Client: The target is the CRISPR-associated endoribonuclease Cas2 from Chromatiaceae, possibly just one domain of it: MAFYLVCFDITEDRARYRVGAALLDYGTRVQRSVFEIEVPSGAELERLREAISQELAEDDDCRFYALCKTCRRRSTDTNGERVAYLPAAVLI

My starting antibody Fv has a heavy chain (HC) and a light chain (LC): VH: EVQLQQSGPELVKPGASVKISCKASGYSSSGNQINWVKQSHGKSLEWIGDINLYGASSSYNQKFKARATLTVDKSSSTAYMELRSLTSEDSAVYYCVKYIVDLGSDHDTVVWGTGTTVTVSS VL: DIVMTQSPASLAVSLGQRATISCRASKSESNHSFIVIHWYQQKPGQPPKLLIYLNSDLSSGVPVRFSGSGSGTDFTLNIHPVEEEDVATYYCQHVDGKPYTFGSGTKLEIK

In silico complex, binder last:
């Protein structure tokens, strides 16, 4: 599993919703157009990137920032709370 | 075609727990999350939470978070919802739901499960 | 949480006339949500069925007499002309941002 911070700037409402919905299959929405995701393989990542690129208009942008484990451990919000952390599907 | 088959009706006593299953068939590269929705007679639908079938994440409506647990069996593509400490207010039909977005096509859809009636009676 | 206020609660319409159902989304205190909705039809004893997705897009197999419109916080489902098979309860749902919240429903009857 590799962790990504995904940010986009998409102007058309339909495309924006659809890209966001696709990213929710891999993680969680943390801000309006910012997602924290885990992707199981490089092949899956390439599939996701290609599918998203087909939704983008010329002036749209979608960026994937890979985060290593140590970088994630040091990541916080302005209150000092940990970010870049996805709980497992089973929480109990 | 994607289909969601749910477990059968449940009759339970107050204070008990219930665990409902939802088996997905017909694979899609999108819509890996199973959502759960409660419908009480005479009331609107309420979203309970969702879980990714491949274990990436889960989330809960705060109203249900203390009493609901979502789990998944990846090998069988089956999601489960357990609801604890049942009261008569929990008598409802419970649905699993998939929101399917197929990037690269214009054929988004929403698939609803068959529904599971839970009756809580003393 | 975004609250969906749906009106009217019930509506009786003559065959061939127009039925108009509205939903209003509450303002979000967060910038984490876009207001995008789906519309569903539910007949007794059945699960809800998707009619309109993404505010205005017609789901596959849904007759063109159903239409969705609106933007911002105000959304409308129109049925014109109303036919006998349209007797059902209709729900809107907010779908971009969690929790996904539903309107309280509108029961449509033929007069």
């Amino acid at each position: 599993m590799a962790f990504y911070l995904v940010c986009f700037d998409i102007t058309e409402d339909r495309a924006r919703y659809r890209v966001g919905a696709a990213l929710l299959d891999y993680g969680t929405r943390v801000q309006r157009s910012v997602f924290e995701i885990e992707v199981p393989s490089g092949a899956e990542l390439e599939r996701l990137r290609e599918a998203i690129s087909q939704e983008l208009a010329e002036d749209d942008d979608c960026r994937f920032y890979a985060l290593c484990k140590t970088c994630r451990r040091r990541s916080t919000d302005t209150n000092g709370e940990r970010v870049a952390y996805l709980p497992a599907a089973v929480l109990i | 075609e994607v289909q969601l088959q749910q477990s059968g009706p449940e009759l339970v006593k107050p204070g008990a727990s219930v665990k409902i299953s939802c088996k997905a068939s017909g694979y899609s590269s999108s819509g890996n999350q199973i959502n759960w929705v409660k419908q009480s007679h005479g009331k609107s639908l309420e979203w309970i939470g969702d879980i990714n079938l491949y274990g990436a994440s889960s989330s809960y409506n705060q109203k249900f978070k203390a009493r609901a647990t979502l789990t998944v069996d990846k090998s069988s593509s089956t999601a489960y919802m357990e609801l604890r400490s049942l009261t008569s207010e929990d008598s409802a039909v419970y649905y699993c739901v998939k929101y399917i977005v197929d990037l690269g096509s214009d054929h988004d859809t929403v698939v609803w499960g068959t529904g599971t009636t839970v009756t809580v009676s003393s | 949480d975004i609250v969906m206020t749906q009106s009217p609660a019930s509506l009786a319409v003559s065959l061939g006339q127009r039925a108009t159902i509205s939903c209003r989304a509450s303002k979000s205190e967060s910038n984490h949500s876009f207001i995008v909705i789906h519309w569903y039809q539910q007949k007794p004893g059945q699960p809800p069925k998707l009619l309109i997705y993404l505010n205005s897009d017609l789901s596959s197999g849904v007759p063109v007499r159903f239409s969705g419109s609106g933007s911002g916080t105000d959304f409308t489902l129109n049925i014109h002309p109303v036919e006998e098979e349209d007797v059902a309860t209709y729900y809107c749902q907010h779908v971009d941002g969690k929790p996904y919240t539903f309107g309280s429903g509108t029961k449509l009857e033929i007069k």

Where does it sit?

Consultant: Mainly along the target helix carrying R14, Y17, R18, L24 and D25, and beside R29 and R32. Numbering is sequential along each chain, and residues without HC or LC are the target's. The structures and binding effects, however plausible, are computed rather than measured.

Client: HC D108, in CDR-H3, forms a salt bridge with R18. Is HC D108→I an upgrade?

Consultant: No, it's predicted to be a sideways move, so the start remains the current lead. Isoleucine rests against Y17, as does LC H38, which also hydrogen-bonds to it. These gains may offset the lost charge pair.

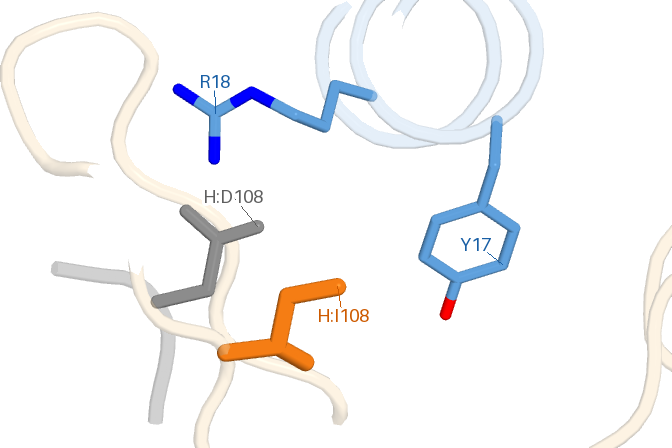
HC D108→I beside Y17 and R18, with the old side chain gray, the new one orange and target residues blue. Each close-up shows one of several predicted models, with close polar atoms joined by dashes; the description keeps to bonds found in a majority of the models.

Client: LC L54, in CDR-L2, lies against R14, Y17 and R18. Characterise the effect of LC L54→Y.

Consultant: Unfavourable: predicted binding suffers. The tyrosine cannot be placed reliably, so crowding by its ring is only a guess.

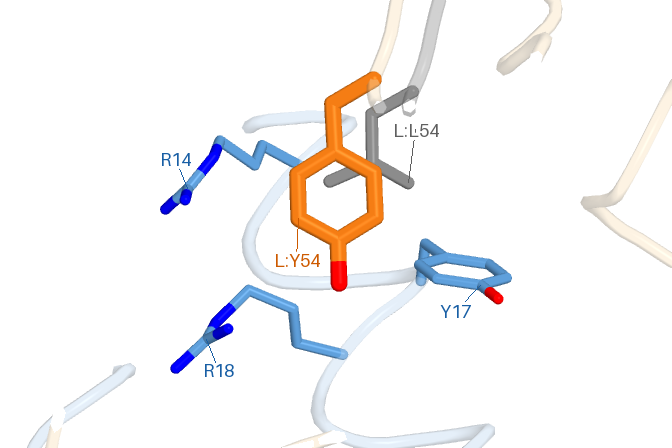
LC L54→Y near R14, Y17 and R18.

Client: HC Q33, in CDR-H1, touches L24 and hydrogen-bonds to its backbone. How would HC Q33→R fare?

Consultant: Likely better, and this mutant becomes the current lead. Arginine keeps touching L24 and forms a salt bridge with D25, so complementary charge probably helps. HC Y54 also gains contact with Y26 and P40.

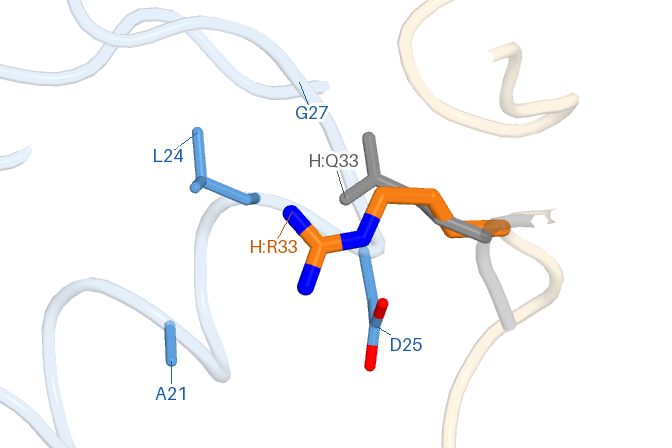
HC Q33→R with L24 and D25.

Client: HC G31 hydrogen-bonds through its backbone to D25, and LC H32, in CDR-L1, bonds to R29. How does HC G31→L + LC H32→Y change affinity?

Consultant: It probably raises it, and both are carried forward. The leucine finds no lasting partner. The tyrosine keeps the R29 bond, adds a backbone bond to R16 and lies against F8, R16 and R29. Its broader ring is a plausible cause, though neither substitution is isolated.

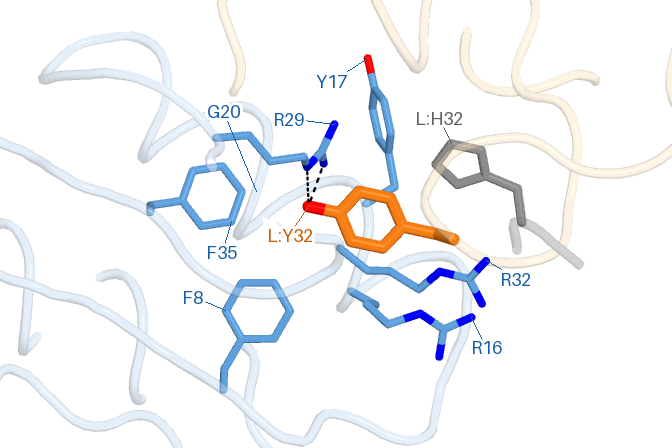
LC H32→Y among F8, R16 and R29.

Client: HC G55, in CDR-H2, grazes Y26 and L86, while LC G97, in CDR-L3, grazes R29. Say what HC G55→N + LC G97→E does to the interaction.

Consultant: It's predicted to loosen it. The asparagine stays peripheral, the glutamate fails to pair with R29, and HC R33 loses its D25 salt bridge. Either glycine may allow a loop shape that larger residues disturb.

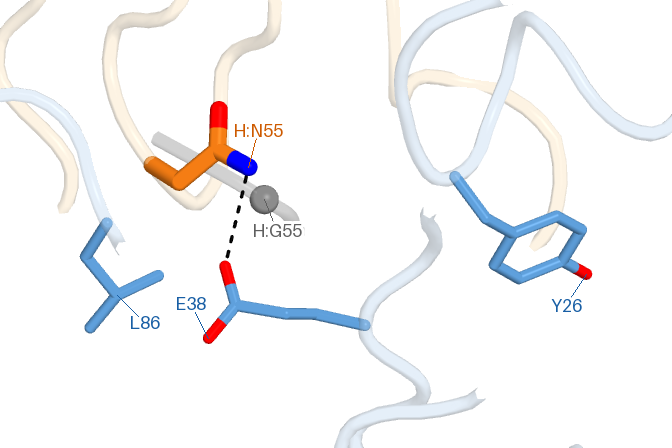
HC G55→N near Y26, E38 and L86.

Client: HC N52, in CDR-H2, hydrogen-bonds to the backbone of L24 and D25, and HC D106, in CDR-H3, pairs with R14. Is HC N52→L + HC D106→G an upgrade?

Consultant: Yes, a predicted upgrade, giving a new current lead. Leucine covers D25, Y26 and G27, while glycine just brushes R18. HC R33 trades its salt bridge for bonds to the L24 and G27 backbone, and LC L54 gains a backbone bond to R14. Nonpolar packing and rearranged hydrogen bonds may outweigh the lost charge pairs, but the credit can't be divided.

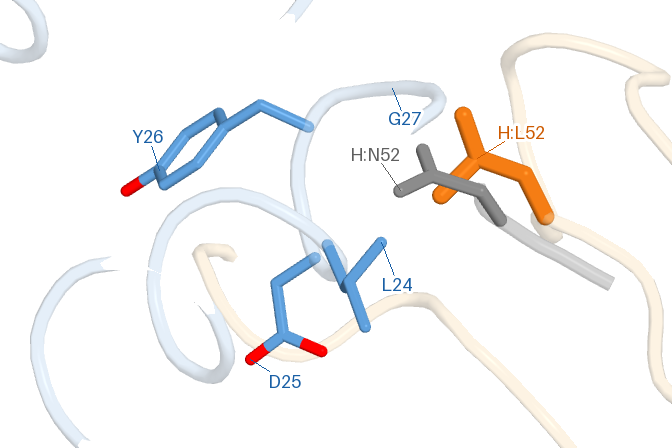
HC N52→L along L24, D25, Y26 and G27.

Client: HC Y54, in CDR-H2, touches M1, and LC V36, in CDR-L1, touches Y17. Characterise HC Y54→W + LC V36→M.

Consultant: Unfavourable: modelled binding suffers. Tryptophan reaches both M1 and Y26, but methionine loses hold of Y17, and the LC L54 bond to R14 goes. Compact valine may suit Y17 better than a flexible chain, though either substitution could be responsible.

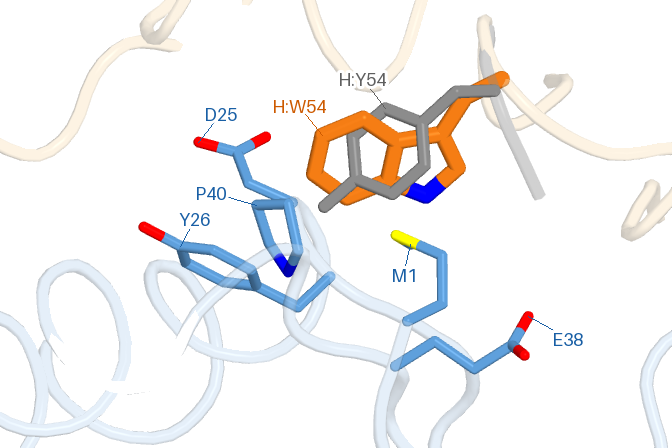
HC Y54→W near M1 and Y26.

Client: HC L103, in CDR-H3, nestles among R18, A22, A51, I52 and E55. LC Y32 now lies against R16 and R32. How would HC L103→N + LC Y32→K fare?

Consultant: Likely far worse than the current lead. Asparagine keeps only A51, touching it and bonding to its backbone, and lysine finds no stable partner. Plausibly, a polar amide fills the largely nonpolar pocket poorly, and a positive charge is unwelcome beside arginines.

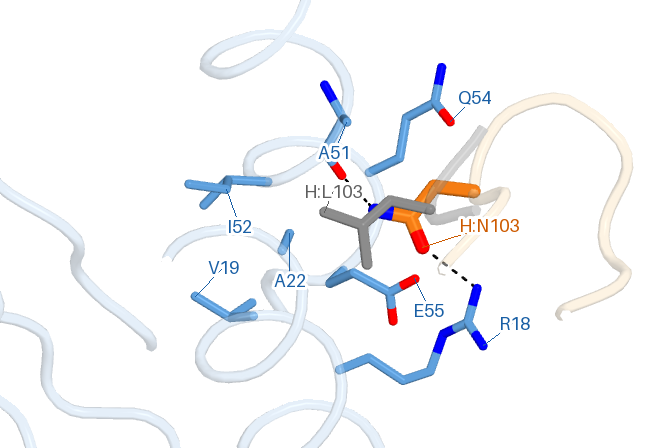
HC L103→N among R18, A22, A51, I52 and E55.

Client: HC R33 bonds to the L24 and G27 backbone, and HC Y54 touches M1. How does HC R33→Q + HC Y54→M change affinity?

Consultant: It probably lowers it. Glutamine touches L24 but makes neither bond, while methionine reaches M1 and P40. Losing arginine is the likelier cause, since it outperformed glutamine as a lone substitution.

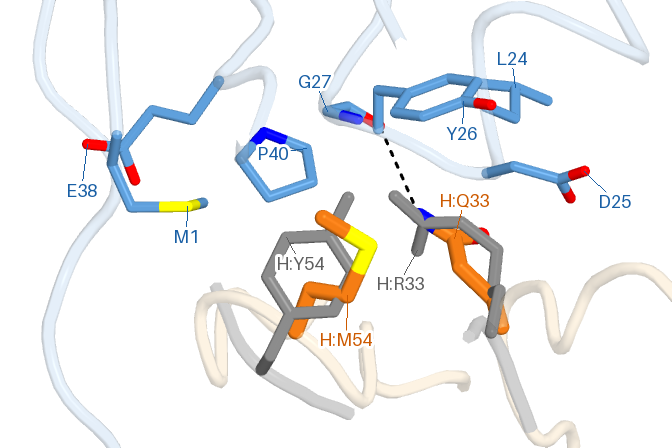
HC R33→Q + HC Y54→M with M1, L24, G27 and P40.

Client: HC S57, in CDR-H2, hydrogen-bonds to T28, and LC F34, in CDR-L1, rests against D13. Say what HC S57→Q + LC F34→P does.

Consultant: The interaction is expected to loosen. Glutamine touches T28 and P87 without the hydrogen bond, and proline only skims D13 and R16. LC N31 and LC L54 also lose backbone bonds, so proline may be distorting its loop.

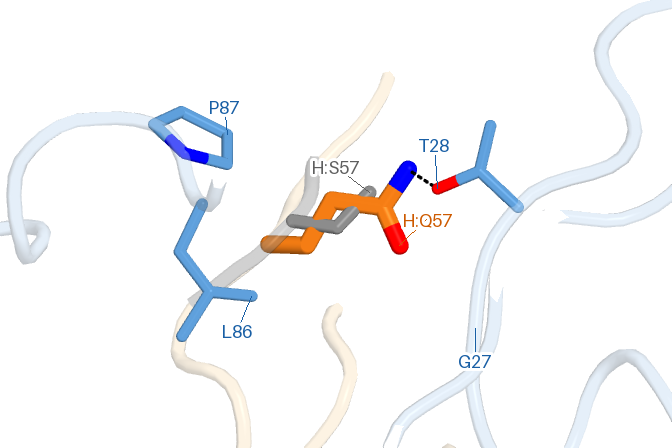
HC S57→Q near T28 and P87.

Client: HC L52 covers D25, Y26 and G27. LC L54 touches R14, Y17 and R18, with a backbone bond to R14. Is HC L52→V + LC L54→V an upgrade?

Consultant: Yes, it's a computed upgrade and becomes the current lead. HC V52 keeps only Y26, and LC V54 touches R14 and Y17. HC Y54 regains Y26 and P40, while HC R33 gives up its backbone bonds and leans on D25. Smaller side chains may let neighbours settle, but the contacts don't clearly explain the gain.

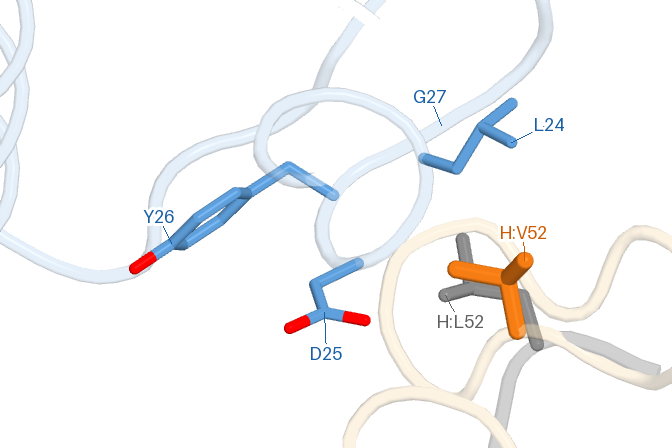
HC L52→V beside D25, Y26 and G27.

Client: LC D96, in CDR-L3, touches Y17 and forms a salt bridge with R29. Characterise LC D96→N.

Consultant: Neutral: predicted binding is about unaltered, so aspartate stays. Asparagine keeps Y17 without the salt bridge, and the HC gains contacts with L91 and I92. The charge pair seems dispensable, or is compensated.

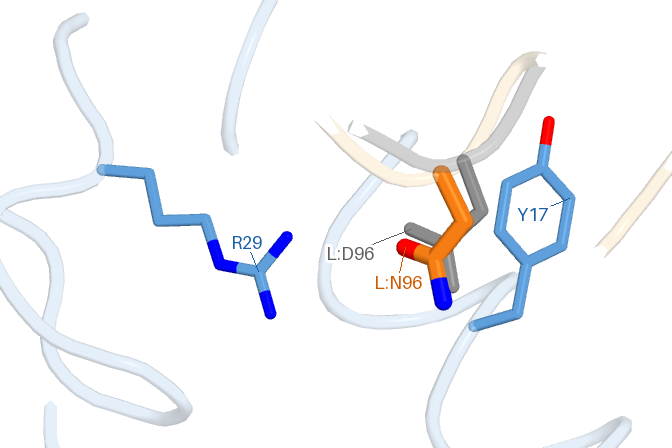
LC D96→N with Y17 and R29.

Client: HC R33 leans on L24 and D25, and LC D96 meets Y17 and R29. How would HC R33→Y + LC D96→N fare?

Consultant: Likely worse than the current lead. Tyrosine keeps L24 but loses D25, and asparagine again keeps just Y17. Since LC D96→N alone is neutral, the tyrosine is the probable cause, lacking arginine's charge and flexible reach.

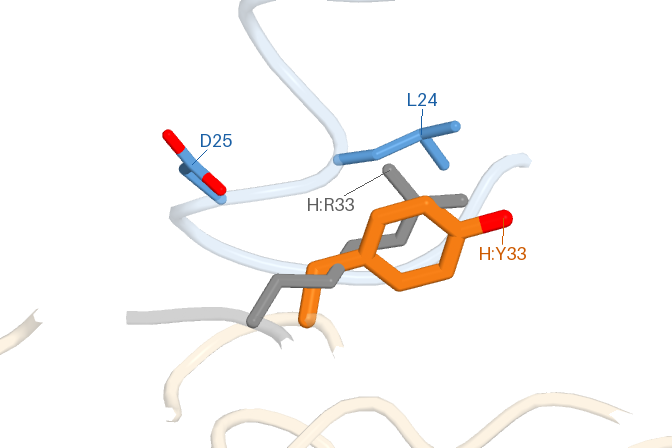
HC R33→Y near L24 and D25.

Client: HC G55 grazes E38, L86 and P87, and LC F34 rests against D13. How does HC G55→N + LC F34→P change affinity?

Consultant: It probably lowers it sharply. Both new residues make only glancing contact, HC N32 and HC R33 stop leaning on D25, and HC V52 leaves Y26. Each substitution appears in an earlier mutant predicted to bind worse, which suggests that loop shape matters, though neither is seen alone.

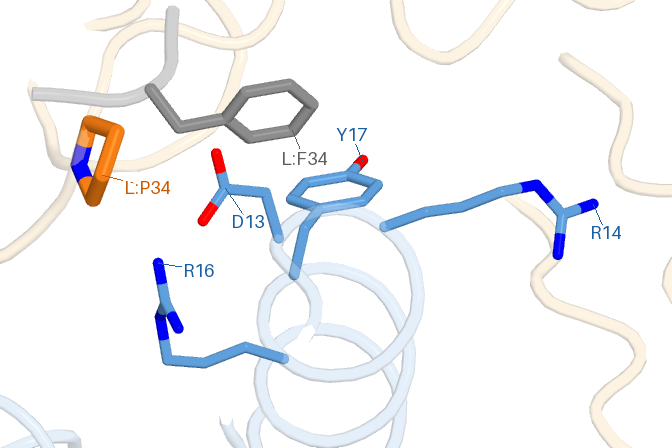
LC F34→P near D13 and R16.

Client: HC V52 touches Y26, and HC V101, in CDR-H3, lies against R18 and A21. Say what HC V52→H + HC V101→N does.

Consultant: It's predicted to loosen the interaction greatly. Histidine spans D25, Y26 and G27 and bonds to the L24 and G27 backbone, yet HC Y54 loses Y26. Asparagine shifts to A21 and A22, leaving R18. Burying polar groups may cost more than the new bonds repay.

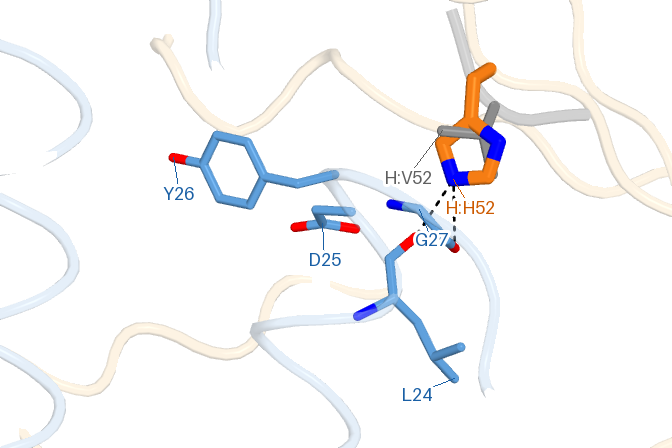
HC V52→H along L24, D25, Y26 and G27.

Client: Which design is best overall?

Consultant: The one carrying HC G31→L + HC Q33→R + HC N52→V + HC D106→G + LC H32→Y + LC L54→V. It is predicted to bind far better than the start, with a confidently modelled interface: VH: EVQLQQSGPELVKPGASVKISCKASGYSSSLNRINWVKQSHGKSLEWIGDIVLYGASSSYNQKFKARATLTVDKSSSTAYMELRSLTSEDSAVYYCVKYIVDLGSGHDTVVWGTGTTVTVSS VL: DIVMTQSPASLAVSLGQRATISCRASKSESNYSFIVIHWYQQKPGQPPKLLIYVNSDLSSGVPVRFSGSGSGTDFTLNIHPVEEEDVATYYCQHVDGKPYTFGSGTKLEIK

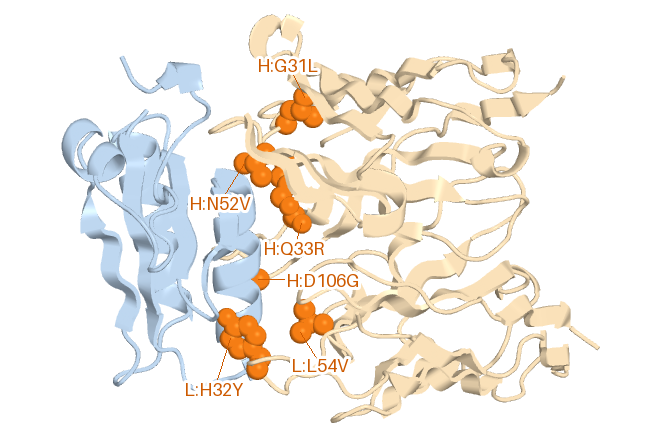
The whole final complex, with the target pale blue, the binder pale orange and side chains that differ from the start as orange spheres.

Client: What does this target want from a binder?

Consultant: The predictions favor nonpolar contact along the helix: HC L103 in the pocket by A22, A51 and I52, HC V101 against R18 and A21, and compact valines at LC 36 and LC 54 beside Y17. Around L24, D25 and Y26, they favor arginine at HC 33, a small hydrophobic residue at HC 52 and tyrosine at HC 54. Aromatic LC Y32 and LC F34 cover R16, R32 and D13.

Acidic LC D57, HC D108 and LC D96 meet R14, R18 and R29, though the last two can each be replaced at little predicted cost.

The predictions disfavor tyrosine at LC 54 and, with less certainty because those substitutions come in pairs, polar residues at HC 101 or HC 103, histidine at HC 52, lysine at LC 32, proline at LC 34 and asparagine at HC 55.